Client: The target is an EF-hand domain-containing protein from Lotharella, possibly just one domain of it: MEIKKAFDLFDTSGEGVMQLKELNVALRALGLELKKNELKTVITEADKDGSGTIDFVEFLAVVKKSMGHKMSKDDVTKTFDMFDTDDSGAITLDNLVELSEQLGEDMTREELAEMLSMLQGSKNSKGKGKGASREEFLAFMKQTGIF

The starting minibinder is: PSRRIRRFLREAKRVERILDDFFDYADDGDDDYRRDFTPFAWNLFWSALVLIFQFFLPVADDDDEDEDEDEEEEIIEILRRLLREVVRFIRRFA

Consultant: Every structure and binding outcome here is computed, and none is measured.

Client: Does the binder mutation D61E reduce affinity for the target?

Consultant: No, predicted affinity stays about level. The mutation lengthens an acidic loop side chain, but neither version has a reliably placed complex. The starting design remains the parent, the best so far, on which each step builds.

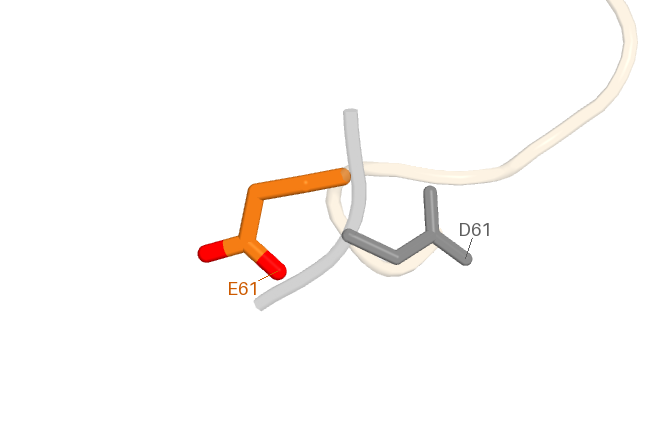
D61E is shown with no target residue near enough to draw; close-ups use gray for old side chains, orange for new and blue for the target. Only one of the repeated predictions is pictured each time, with dashes for its possible hydrogen bonds; the description keeps to bonds found in a majority of the models.

Client: What happens to binding with V50F?

Consultant: It is predicted to deteriorate, so V50 stays. This puts a bulky ring on helix 2, but the docking remains too uncertain to explain the loss.

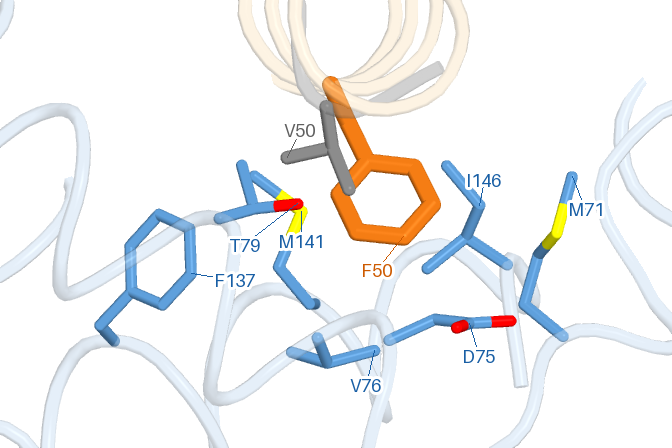
V50F is shown with target M71, T79, F137 and M141.

Client: Do F40W, L44I and F53I together undermine the parent?

Consultant: Yes, modelled binding weakens, and they are dropped. All reshape hydrophobic side chains on helix 2, with no trustworthy complex to show why that hurts.

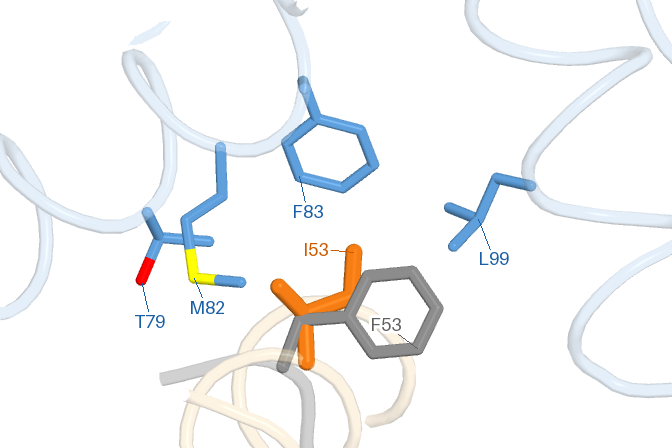
F53I is shown near target T79, M82, F83 and L99, with the old binder overlaid on the new pose.

Client: Does the E11V, R14D, F56Q variant bind more tightly?

Consultant: Yes, by prediction, and it becomes the parent. A defined complex now appears. On helix 1, V11 rests against target H69, while D14 hydrogen-bonds to that histidine and touches M67. Q56, on helix 2, only grazes target M82. A nonpolar contact beside a hydrogen-bond acceptor plausibly suits this target loop, though the mutations share the credit.

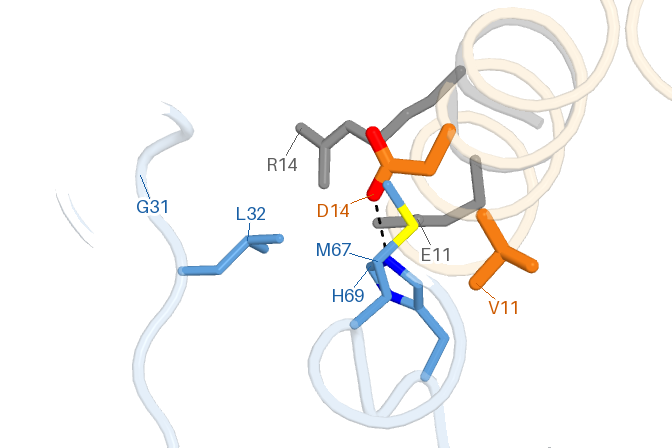
R14D and E11V are shown with target M67 and H69.

Client: Do D21I and P39F reduce affinity?

Consultant: Yes, the prediction is weaker, and the parent stays. On helix 1, isoleucine keeps contact with target I3 but cannot replace D21's hydrogen bonds to the M1 and I3 backbone. F39, on helix 2, leans more fully on target M118. However, binder D14 loses its hydrogen bond to target H69, and binder R17 its salt bridge to E2, so helix 1 may be unsettled.

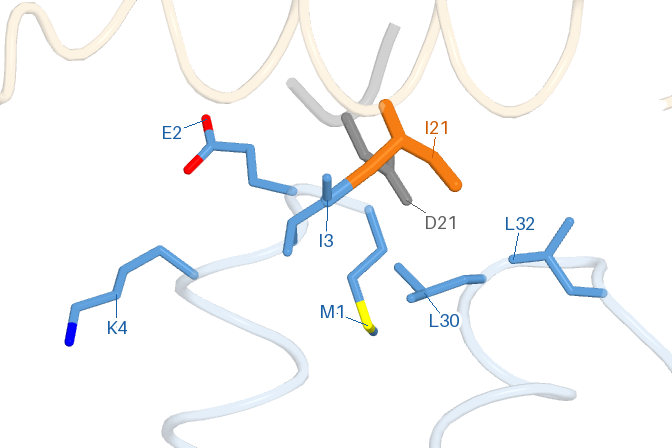
D21I is shown with target M1, E2 and I3.

Client: What happens with W46F and R84Y?

Consultant: Predicted binding deteriorates sharply, and both are discarded. W46, on helix 2, sits among target F83, L96, M115, L119, F137 and F140 and hydrogen-bonds to the M115 backbone. R84, on helix 3, merely brushes target E105. The variant has no dependable pose. Phenylalanine is smaller and lacks the indole NH, making W46F the likelier cause, though it is not tested alone.

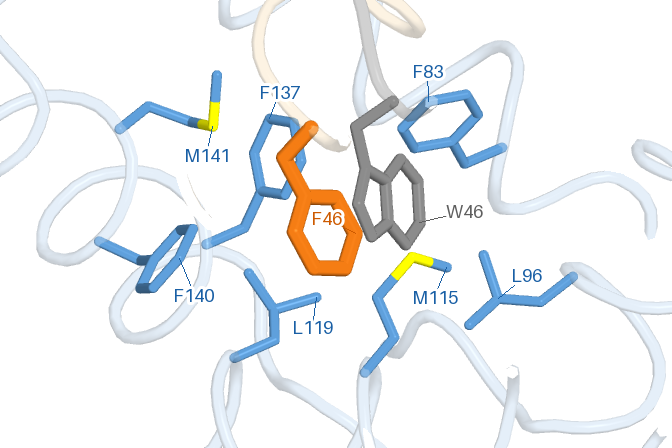
W46F is shown with target F83, M115, F137 and F140.

Client: Does S47E undermine what the parent does well?

Consultant: No, it improves predicted binding and is kept. The helix 2 serine hardly reaches target K64, M141, T144 and I146. Glutamate lies against K64 and forms a salt bridge with it, so length and negative charge probably both help. Binder Q54 also gains a hydrogen bond to target T79.

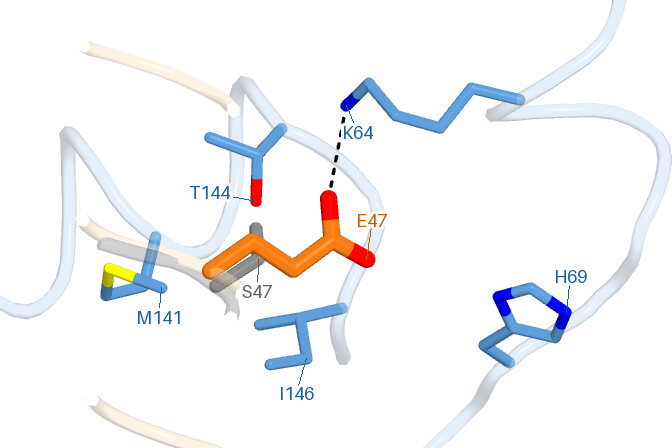
S47E is shown with target K64, T144 and I146.

Client: Does the G29Y, F45Y, V87K variant bind more tightly?

Consultant: Yes, it is predicted to, and all three carry forward. Loop position 29 makes no lasting target contact either way. On helix 2, Y45 keeps target M115 but gives up M107. On helix 3, K87 retains valine's contact with target M107 and adds salt bridges to E105 and D106, and binder R91 also pairs with D106. Matching this acidic loop with positive charge is the likeliest benefit.

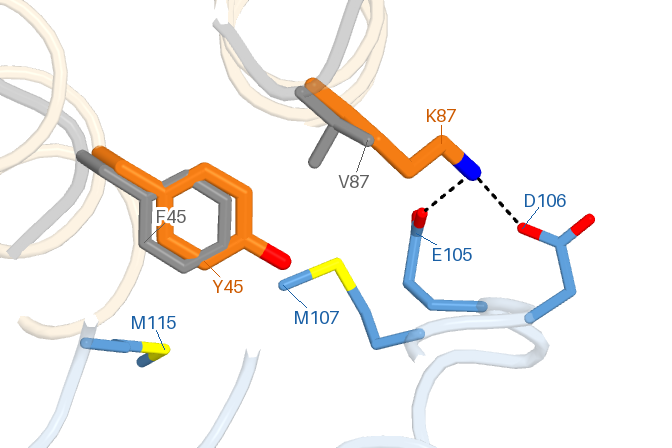
V87K and F45Y are shown with target E105, D106, M107 and M115.

Client: Do D14G, F22K and L44W reduce affinity?

Consultant: Yes, severely in the model, so none is kept. In the parent, D14 holds target M67 and H69, F22 on helix 1 meets L60, and L44 on helix 2 meets K64. None of the replacements makes steady contact, the pose shifts, and binder R7, F8 and V11 lose contacts along target H69 to M71. The blame cannot be divided.

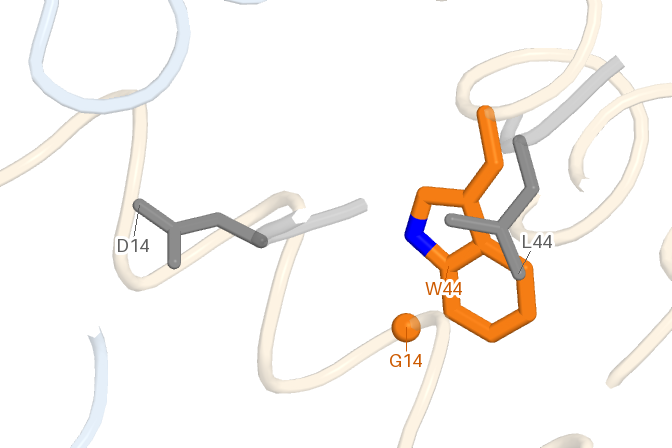
D14G and L44W are shown with the old binder overlaid on the new pose and no target residue near enough to draw.

Client: What happens with W42N and R91H?

Consultant: Binding is expected to deteriorate greatly, and the parent stands. W42, on helix 2, covers target M107, E114, M115 and M118 and hydrogen-bonds to E114; asparagine reaches only M118. Histidine at 91 hydrogen-bonds to target E111 but loses arginine's salt bridges to D106 and E111. Lost packing and lost charge may both matter.

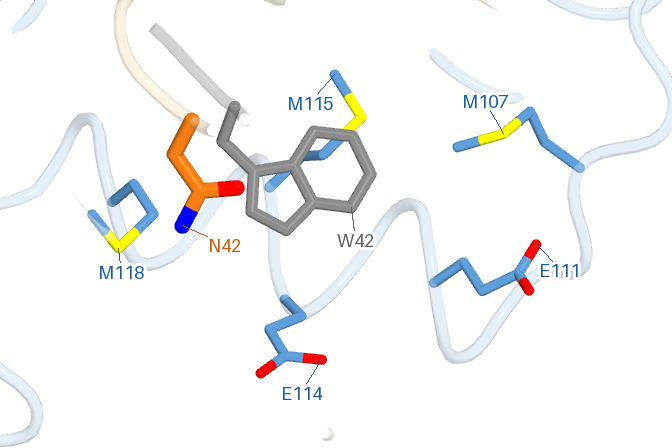
W42N is shown with target M107, E114, M115 and M118.

Client: Does F40M undermine the parent?

Consultant: No, it keeps pace in the prediction, though it is not adopted. Methionine touches the same target V57, L60 and A61 as phenylalanine, suggesting that this patch needs hydrophobic reach more than a ring.

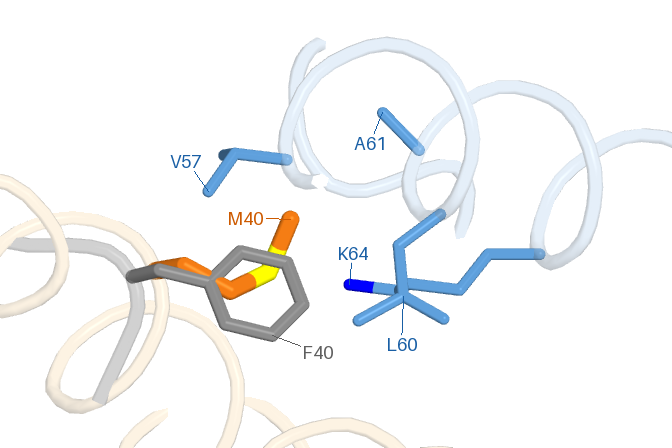
F40M is shown with target V57, L60 and A61.

Client: Does the D32R, F53L variant bind more tightly?

Consultant: Yes, computed binding is tighter, making it the parent. Loop position 32 has no stable target contact before or after. Leucine at 53 keeps target M82, F83 and L99 while releasing L103, and binder V11 gains target K70. Leucine may seat better, but these contacts do not clearly explain the gain.

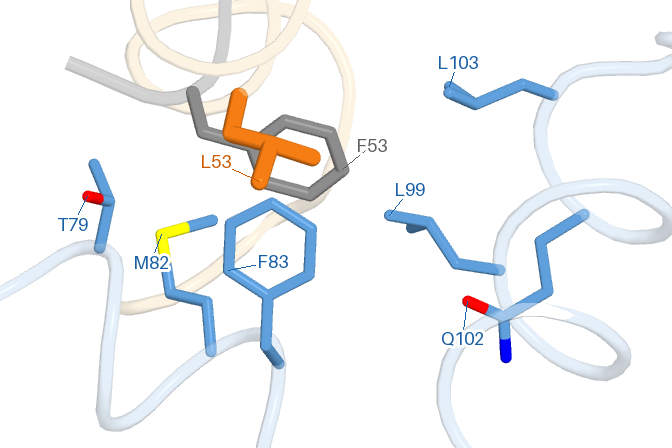
F53L is shown with target M82, F83, L99 and L103.

Client: Do F40V and L53M reduce affinity?

Consultant: Yes, predicted affinity falls, and both are dropped. M53 keeps leucine's partners and adds target T79, whereas V40 loses its hold on target V57, L60 and A61. Since methionine is tolerated at 40, valine may simply be too short, although L53M could contribute.

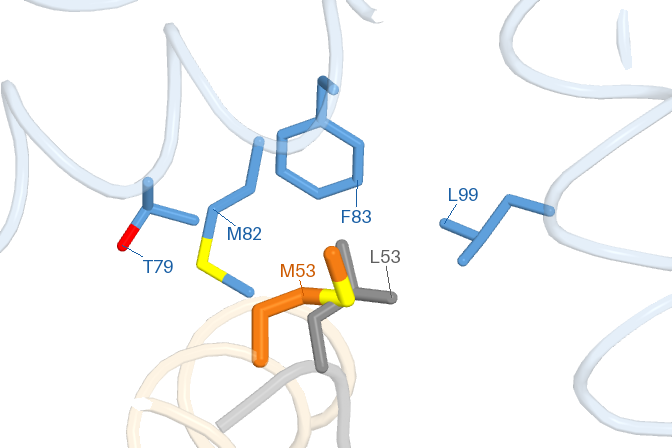
L53M is shown with target T79, M82, F83 and L99.

Client: What happens with D21A and N43E?

Consultant: Predicted binding improves, and both join the parent. A21 still touches target I3, and binder R17 takes over hydrogen bonding to the M1 backbone, so the aspartate seems dispensable. On helix 2, E43 keeps asparagine's contacts with target F140 and T144, adding a salt bridge to K64 and a hydrogen bond to Q143. Those additions may explain the gain, but neither mutation is isolated.

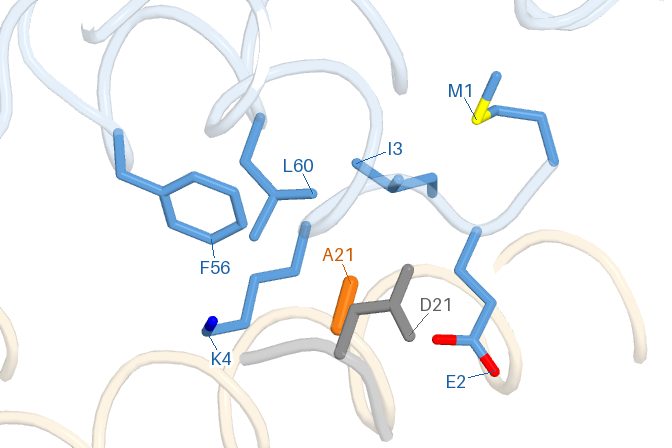
D21A is shown with target M1 and I3.

Client: Does R10G undermine the parent?

Consultant: No, modelled binding holds about level, and R10 stays. Glycine nearly gives up this helix 1 contact with target H69, while binder D14 gains a hydrogen bond to the H69 backbone. The arginine's packing appears expendable.

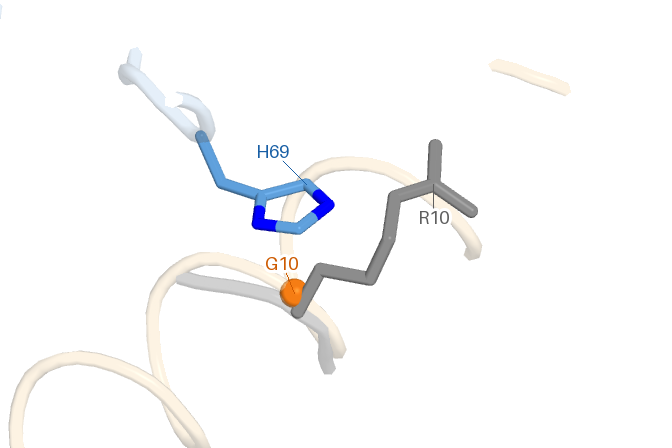
R10G is shown with target H69.

Client: Does the V11G, A21F variant bind more tightly?

Consultant: No, predicted binding is far weaker, and it is set aside. V11 touches target H69, K70 and I146, whereas glycine only skims K70, and binder R10 and D14 lose H69 too. F21 extends beyond target I3 to K4, F56 and L60, without rescuing the design. Glycine may loosen helix 1, or the large ring may displace it.

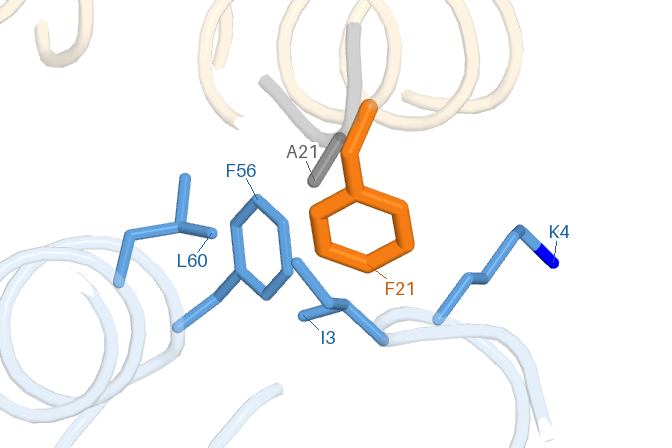
A21F is shown with target I3, K4, F56 and L60.

Client: Do I18A and I75V reduce affinity?

Consultant: No, predicted affinity is essentially unchanged, so the parent stays. On helix 1, I18 touches target L60, V63, K64 and M67, and alanine keeps only K64. Position 75, on helix 3, has no steady target contact either way. Binder E43 also loses its salt bridge to target K64. The contacts do not explain why these losses cost so little.

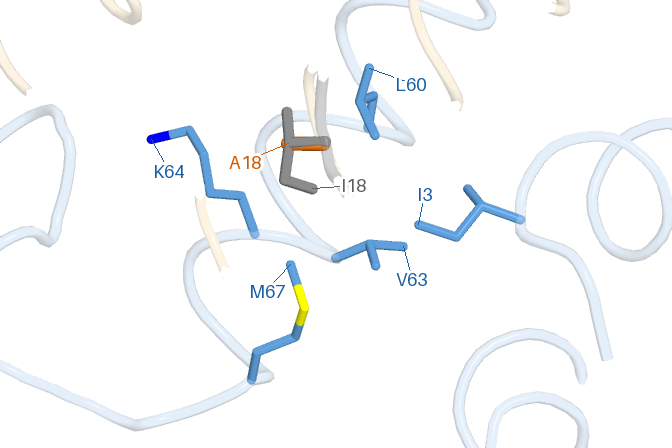
I18A is shown with target L60, V63, K64 and M67.

Client: Which design is best overall?

Consultant: It is the parent formed with D21A and N43E, which also carries E11V, R14D, G29Y, D32R, F45Y, S47E, F53L, F56Q and V87K. It has a confidently modelled interface and far better predicted binding than the start: PSRRIRRFLRVAKDVERILDAFFDYADDYDDRYRRDFTPFAWELYWEALVLILQFQLPVADDDDEDEDEDEEEEIIEILRRLLREVKRFIRRFA

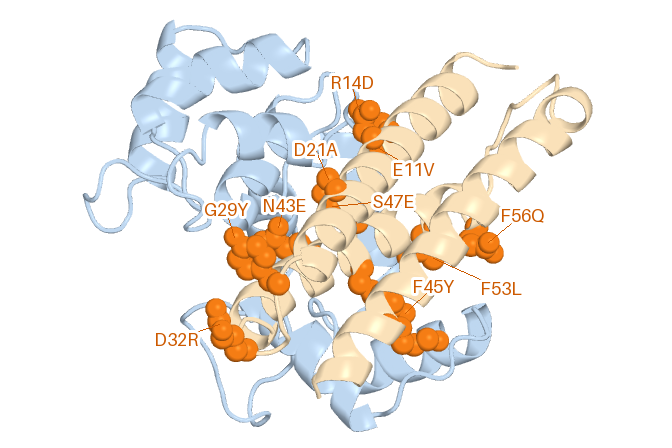
The final complex shows the target in pale blue, the binder in pale orange and side chains that differ from the start as orange spheres.

Client: What does this target want from a binder?

Consultant: The predictions favor a hydrophobic helix 2, with tryptophan at 46 among target F83, M115, F137 and F140, and at 42 across the nearby methionines. They also favor valine at 50, leucine at 53, and phenylalanine or methionine at 40.

Around that core, they favor matched charges: glutamate at binder 47, and perhaps 43, for target K64, and basic residues at binder 87 and 91 for target E105, D106 and E111. Helix 1 does best with V11 and D14 at target H69, F22 against target L60 and a small residue at 21, while 10 and 18 tolerate trimming.

They disfavor phenylalanine at 50 and combinations that shrink either tryptophan, put valine at 40 or place glycine at 11 or 14. Most of these preferences come from grouped mutations, so each position's share remains an inference.